Q: What surface of the target does this antibody Fv cover?

A: The target is an MTH1187 family thiamine-binding protein from a candidate division Zixibacteria bacterium. The Fv covers two helices rich in charged residues, plus a neighbouring loop. All structures and binding changes here are computed, with no measurement to confirm them.

Q: The target sequence is: MLIEFSTYPIGESSSLSKAVSEVIDIIDRSGLSYKTHAMGTVVEGEWDELMQLIRTCHFHLRDKFDRVATRIVIDDRRDAVNRLEGKLDTIEKRLGRQIRK

The starting Fv is: VH: EVQLVQSGPELKKPGASVKVSCKASGYTFTSSLMNWVRQAPGQGLEWMGWIRIGRGKPTYADDFKGRFVFSLDTSVSTAYLQISSLKAEDTAVYYCERNFFLSNWGQGTLVTVSS VL: DIQVTQSPSSLSASVGDRVTITCITSTDNPYLLNWYQQKPGKVPKLLISGATYLQPGVPSRFSGSGSGTDFTLTISSLQPEDVATYYCLQITKSSDTFGQGTKVEIK

A model of the two together, with the target as the first chain:
């Protein structure tokens, strides 16, 4: 299963970069396969792992900030495995060059 | 059903080596972490470190840098803990533990080091 | 460096008593603070993740609270089957650290 999500505080901009870096650190610490981009992070895993990751990130920020926005897109395909890496490999073959993973 | 099945108890002499196995089943062994935890007799739990199943190098707690090596064989869904130059203070139960979000524990492997 | 202090190290209480175990962390921003139960001769079991999230199948008499550096596990009405050692685990970017444990016994 792939998800794309982002979570960030609404309000003071001086804390935004630290908050986003802490969220990325939590995602990295989960050990799940992920790729971060400007609009969020794509993560591959099983439902319960992914939902608990999202919960952890959201409430980590909610503990510090009065208002937190979280956006989630779920791409669930039966029998798909290693979709994150496979998608990027296909794109690299079409472009004839390696892209950042 | 997720299961972590560890190898049986080991009796070793000081200076020997041991390799503990942890075979995973009931989930895809390509993501998350495998944690290793030690519990000496009558003592508390000690976190030893983790290894990324998909990517990255193992991470060791400071007290476990050196003689302790985490490894994987993904073809048989198995994580390993190797301890070299065994000391009497290495006598403990060693646990493997799946990720912190959905915690699954192996049954533990008793390693006894005595002269 | 990273220290996690549990208190008390042991306690004895009667069935029906409210039991409180405290975990003080050396950092004010753990990514995750978990609570584990280890019954005698058994493997540890996750009770609470993220300081407050009660795991499925765990009795509702268990609850977690706290933030920053101060965290609490509460058993609202102690039962005989709750005899165990309880551990908190601080999870950070690069390390995990268990508290030393709290042994809970029935009087």
């Amino acid at each position: 299963m792939l998800i794309e999500f982002s979570t960030y505080p609404i309000g003071e901009s001086s804390s935004l970069s630290k908050a986003v870096s802490e969220v990325i650190d939590i995602i990295d610490r989960s050990g799940l396969s992920y790729k971060t981009h400007a609009m969020g992070t794509v993560v591959e895993g099983e439902w319960d792992e992914l939902m608990q990751l999202i919960r952890t990130c959201h409430f980590h920020l909610r503990d510090k900030f009065d208002r937190v926005a979280t956006r989630i897109v779920i791409d669930d395909r039966r029998d798909a495995v290693n979709r994150l890496e496979g998608k990027l490999d296909t794109i690299e073959k079409r472009l004839g060059r390696q892209i950042r993973k | 059903e997720v299961q972590l099945v560890q190898s049986g108890p080991e009796l070793k002499k000081p200076g020997a080596s041991v390799k503990v196995s942890c075979k995973a089943s009931g989930y895809t062994f390509t993501s998350s972490l495998m944690n290793w935890v030690r519990q000496a007799p009558g003592q508390g739990l000690e976190w030893m470190g983790w290894i990324r199943i998909g990517r990255g190098k193992p991470t060791y707690a400071d007290d476990f840098k050196g003689r302790f090596v985490f490894s994987l064989d993904t073809s048989v869904s198995t994580a390993y803990l190797q301890i070299s130059s065994l000391k009497a203070e290495d006598t403990a139960v060693y646990y493997c533990e799946r990720n912190f979000f959905l915690s699954n524990w192996g049954q533990g492997t008793l390693v006894t080091v005595s002269s | 460096d990273i220290q996690v202090t549990q208190s008390p190290s042991s306690l004895s209480a009667s069935v029906g008593d409210r039991v409180t175990i405290t975990c003080i962390t050396s950092t004010d921003n753990p990514y995750l603070l978990n609570w584990y139960q280890q019954k005698p001769g058994k493997v540890p079991k996750l009770l609470i993740s993220g300081a407050t999230y009660l795991q499925p199948g765990v009795p509702s008499r268990f609850s977690g609270s706290g933030s920053g550096t101060d965290f609490t596990l509460t058993i609202s009405s102690l039962q005989p089957e709750d005899v165990a050692t309880y551990y908190c685990l601080q999870i950070t970017k690069s390390s995990d650290t268990f508290g030393q444990g709290t042994k809970v016994e029935i009087k």

How do they meet?

A: Numbering runs sequentially along each chain. Binder residues carry the label heavy or light, and all others belong to the target. The heavy chain reaches D28 to G31 and D48 to L53, while the light chain covers D25, I26, R29, Q52, R55 and T56. Each candidate is compared with the template, the best design so far.

Q: The first candidate has heavy S to N at position 32, and light K to D at 93, S to T at 95 and D to R at 96. What happens?

A: Heavy S32 bonds to the G31 backbone, light K93 pairs with D25, and light S95 grazes R29, which pairs with light D96. Predicted affinity decreases. Both salt bridges and the G31 bond disappear, though light R96 bonds to the R29 backbone. The charge reversals are plausible culprits, but neither is isolated.

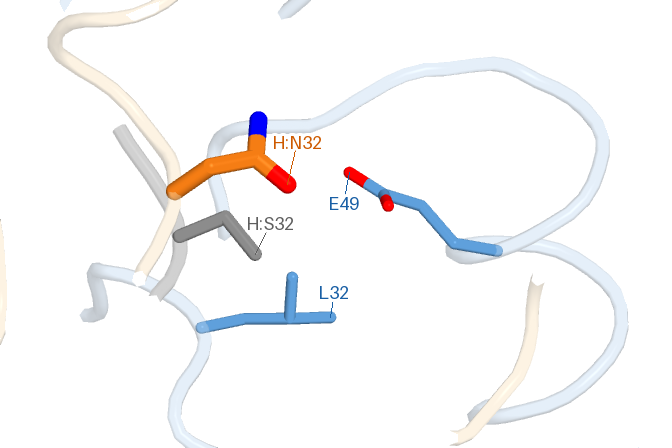
Heavy S to N at position 32 near target L32 and E49, with the old binder overlaid on the new pose (old side chain gray, new orange, target blue). The close-ups each come from a single predicted structure, whose polar contacts are dashed; only those that persist from model to model count as bonds in the text.

Q: What about heavy R to Y at position 52, with light Y to P at 53, T to N at 92 and D to N at 96?

A: Heavy R52 pairs with D28, light Y53 rests on Q52 and R55, and light T92 and D96 hold R29. The modelled interaction gets much weaker. Light N92 still bonds to R29, but the other replacements make little contact. Losing two charge pairs probably contributes.

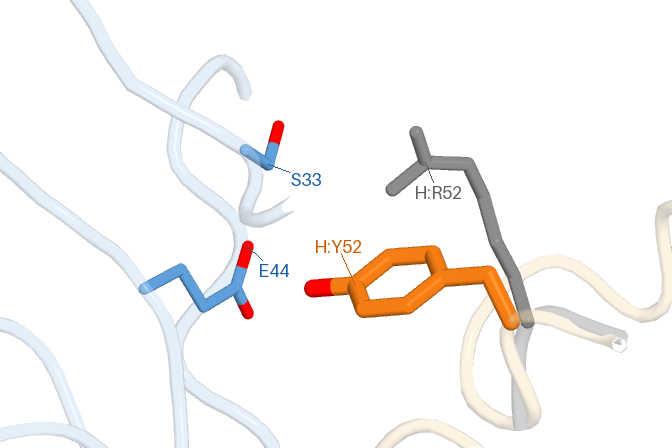
Heavy R to Y at position 52, overlaid on the new pose, with target S33 and E44.

Q: And heavy L to A at position 33?

A: The leucine lies against S30 and G31. This candidate is predicted to bind more tightly and becomes the template. The alanine packs on G31 and takes over the backbone hydrogen bond from heavy S32, while heavy T30 reaches S33. A smaller side chain probably lets the two loops settle together.

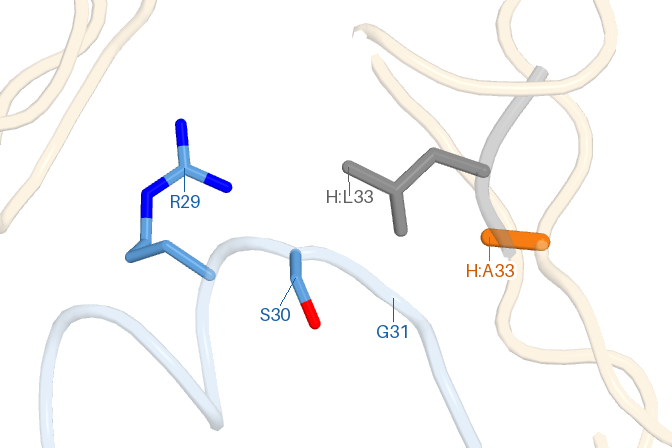
Heavy L to A at position 33 beside target R29, S30 and G31.

Q: What does heavy S to N at position 31 do?

A: The serine only brushes G31 to S33 and E44. Predicted affinity is essentially unchanged, so the template stays. The asparagine hydrogen-bonds to S33 and the E44 backbone, but such bonds may only repay the cost of displacing water.

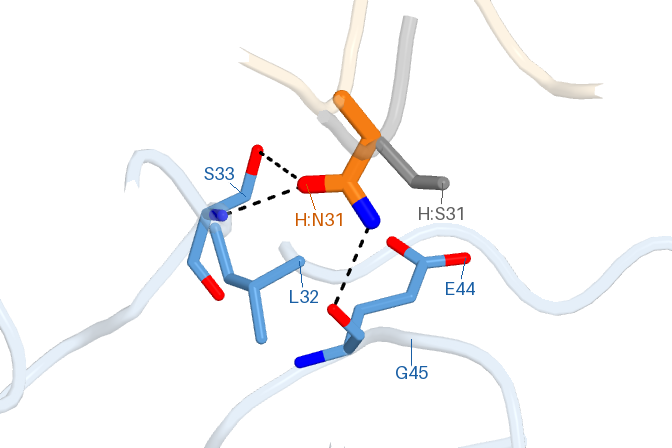
Heavy S to N at position 31 with target L32, S33, E44 and G45.

Q: How does light Y to L at position 31 fare?

A: The tyrosine bonds to D25 and lies against I26, R29 and H60. The candidate ranks better and is the new template. Leucine packs on E22, D25 and I26, and its backbone bonds to H60. A compact nonpolar group seems to suit this helix face, though contacts also shift elsewhere, with heavy T28 gaining E46.

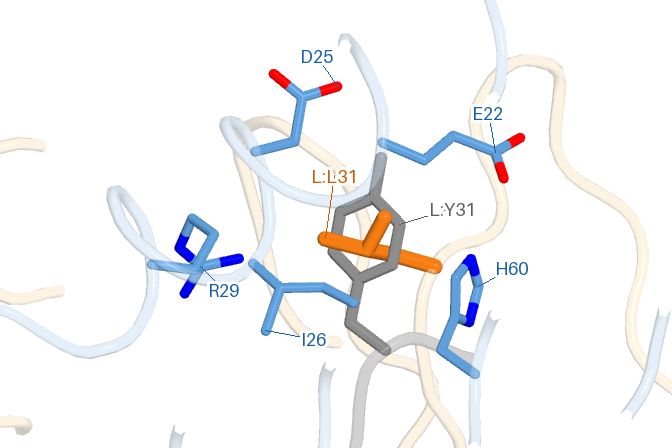
Light Y to L at position 31 among target E22, D25, I26, R29 and H60.

Q: Take heavy R to K at position 52.

A: The arginine forms a salt bridge with D28. The candidate ranks about the same and is not adopted. Lysine keeps the bridge, suggesting that either positive side chain serves.

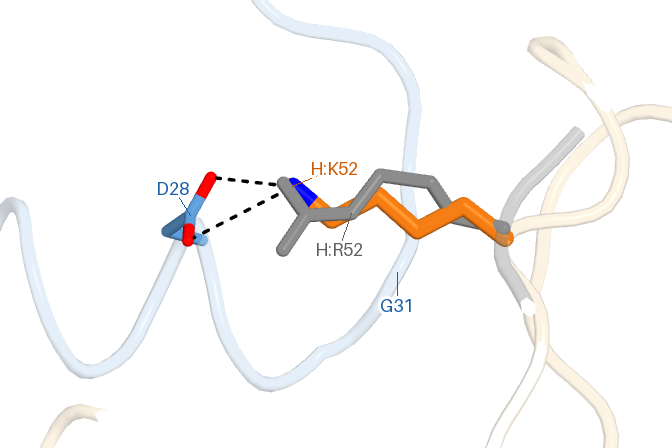
Heavy R to K at position 52 near target D28 and G31.

Q: And light L to Q at position 31?

A: The leucine sits on E22, D25 and I26. The candidate is predicted to bind far more weakly. Glutamine leaves that patch to touch H60 and hydrogen-bond with D63. Its polar tip is probably a poor substitute for nonpolar packing around I26.

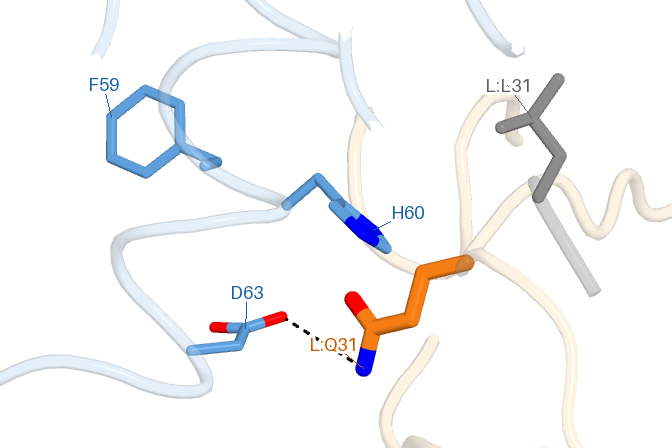
Light L to Q at position 31, overlaid on the new pose, with target F59, H60 and D63.

Q: Next come heavy R to K at position 98 and N to L at 99, with light L to I at 32 and K to Y at 93.

A: Heavy R98 pairs with E49, heavy N99 skims S30 and E49, light L32 meets I26 and T56, and light K93 lies on D25. The result is inferior by the score. The main contacts survive and heavy L99 adds packing, though heavy T28 loses E46. The contacts give no clear explanation.

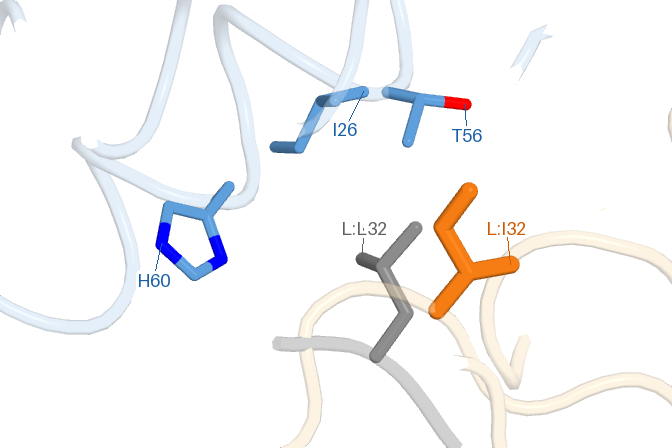
Light L to I at position 32 with target I26, T56 and H60.

Q: What of heavy F to W at position 101, with light L to G at 31, I to T at 91 and S to A at 94?

A: Heavy F101 covers S30, E49, Q52 and L53, light L31 covers the I26 patch, and the other two graze R29. Predicted affinity decreases sharply. Tryptophan reaches further, to target L32 and T56, but glycine vacates the I26 patch. That loss may dominate, although the mutations cannot be separated.

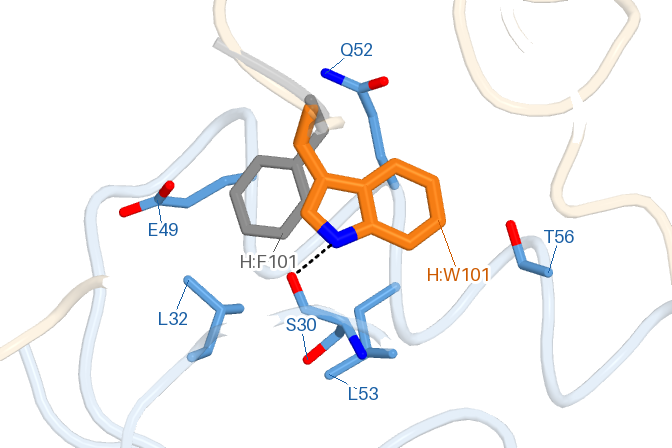
Heavy F to W at position 101, overlaid on the new pose, with target S30, L32, E49, Q52, L53 and T56.

Q: Suppose the heavy chain takes S to N at position 31, F to L at 100, F to P at 101 and L to I at 102.

A: Heavy S31 has no lasting contact, heavy F100 lies on R29 and S30, heavy F101 spans S30, E49, Q52 and L53, and heavy L102 touches E49. The modelled interaction gets stronger, and all four enter the template. Heavy N31 bonds to S33 and E44, heavy L100 keeps R29 and S30, heavy P101 sits on E49 and L53, and heavy I102 spreads over D48, E49 and Q52. Proline may stiffen this loop, CDR-H3. No single mutation earns the credit, and the asparagine alone was neutral on an earlier template.

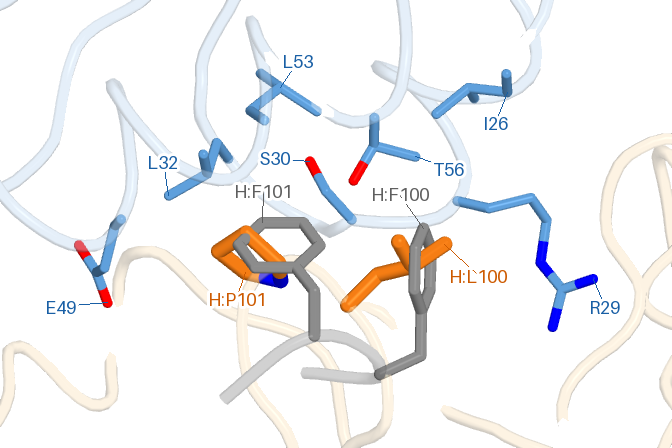
Heavy F to L at position 100 and F to P at 101, with target R29, S30, E49 and L53 among those drawn.

Q: How about heavy T to M at position 28 and S to E at 32, with light Y to R at 53 and S to V at 94?

A: Heavy T28 bonds to E46 and heavy S32 to G31, while light Y53 leans on R55 and light S94 brushes R29. This one ranks worse. Heavy E32 lands near E49 and light R53 near R55, so like charges probably repel. Heavy N31 also loses its bonds to the target backbone.

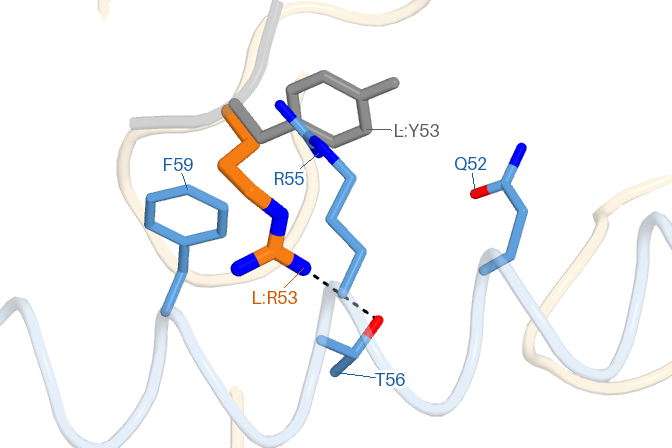
Light Y to R at position 53 with target Q52, R55, T56 and F59.

Q: And heavy N to I at position 35, with light L to P at 32, S to H at 95 and D to I at 96?

A: Light L32 packs on I26 and T56. The others meet R29: heavy N35 faintly, light S95 through its backbone and light D96 by a salt bridge. The candidate is far inferior by the score. Its placement is too uncertain to read contacts from, though removing R29's charge partner or putting proline into the loop could be responsible.

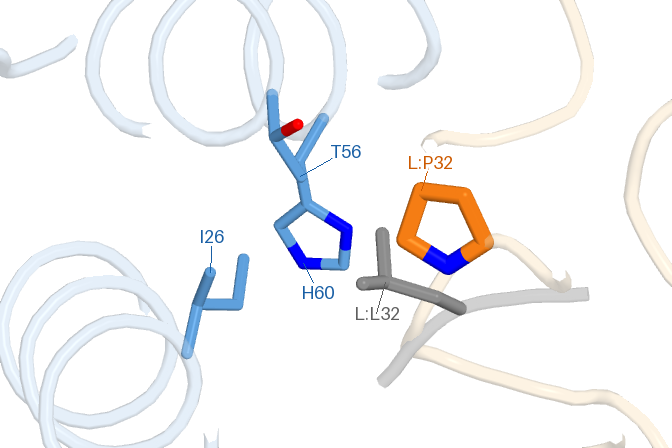
Light L to P at position 32 with target I26, T56 and H60.

Q: What follows from heavy G to E at position 26, S to T at 32 and W to T at 50, with light L to F at 31?

A: Heavy G26 skims E46, heavy S32 bonds to G31, heavy W50 lies against R29, and light L31 covers E22, D25 and I26. The candidate is predicted to bind much more weakly. The G31 bond survives, but heavy T50 hardly reaches R29, and light F31 trades E22 and I26 for R29. Either packing loss could matter.

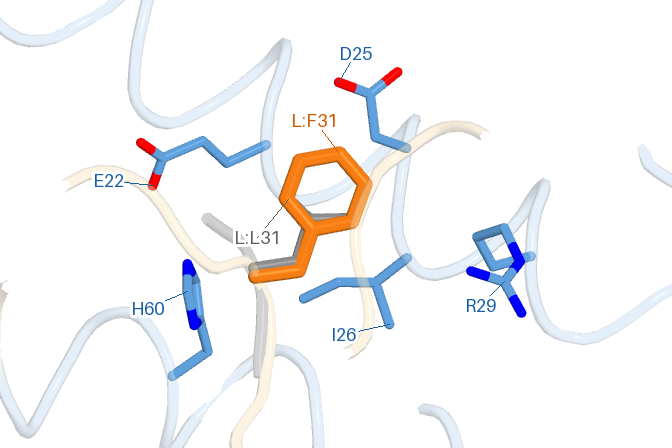
Light L to F at position 31 among target E22, D25, I26, R29 and H60.

Q: What about heavy T to N at position 28?

A: Threonine bonds to E46 through both side chain and backbone. Predicted affinity holds level, and the template stays. Asparagine keeps just the backbone bond, so the other seems dispensable.

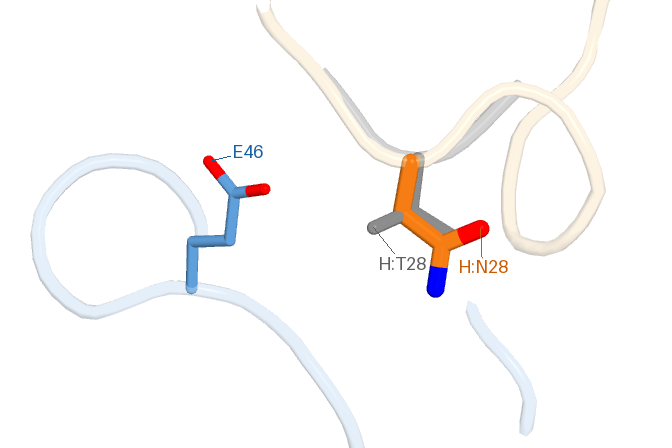
Heavy T to N at position 28 beside target E46.

Q: And light Y to F at position 53?

A: The tyrosine rests against R55. The modelled interaction is about as strong, so the template is retained. Phenylalanine packs there too, implying that the hydroxyl adds little.

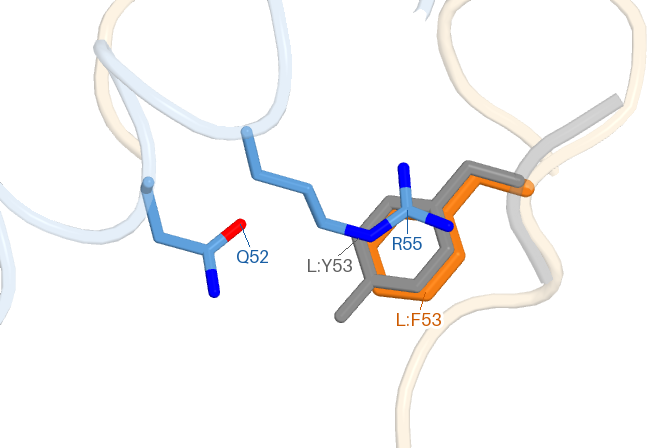
Light Y to F at position 53 with target Q52 and R55.

Q: Which design comes out best?

A: The one with heavy N31, A33, L100, P101 and I102, plus light L31. It ranks far better than the start, and its interface is modelled with confidence.

Its sequence is: VH: EVQLVQSGPELKKPGASVKVSCKASGYTFTNSAMNWVRQAPGQGLEWMGWIRIGRGKPTYADDFKGRFVFSLDTSVSTAYLQISSLKAEDTAVYYCERNLPISNWGQGTLVTVSS VL: DIQVTQSPSSLSASVGDRVTITCITSTDNPLLLNWYQQKPGKVPKLLISGATYLQPGVPSRFSGSGSGTDFTLTISSLQPEDVATYYCLQITKSSDTFGQGTKVEIK

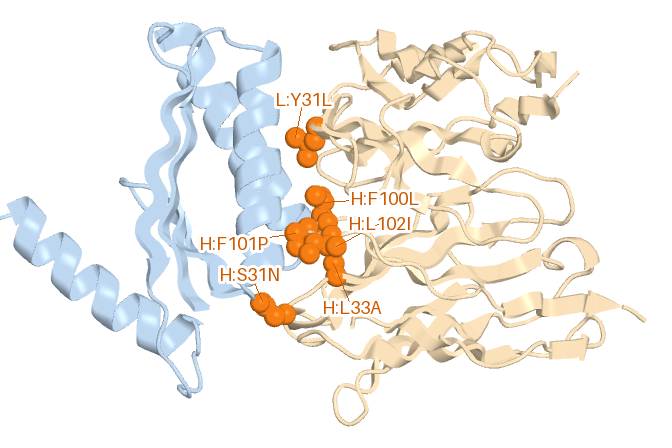
The final complex, target pale blue and binder pale orange, with side chains that differ from the start as orange spheres.

Q: What does this target want from a binder?

A: The predictions favor surrounding R29, with light D96 as its charge partner, heavy W50 and L100 packed against it, and backbone bonds from light T92 and S95. They favor positive partners for D28 and E49: arginine or lysine at heavy 52, and arginine at heavy 98. Single mutations support leucine at light 31 over I26 and a small residue at heavy 33 beside the G31 loop. Compact nonpolar residues at heavy 100 to 102 do well as a set, and either tyrosine or phenylalanine at light 53 suits R55.

They disfavor glutamine at light 31 and, on the less direct evidence of combined mutations, glycine or phenylalanine there, broken salt bridges, and like charges beside E49 or R55. Extra hydrogen bonds alone do not guarantee higher predicted affinity.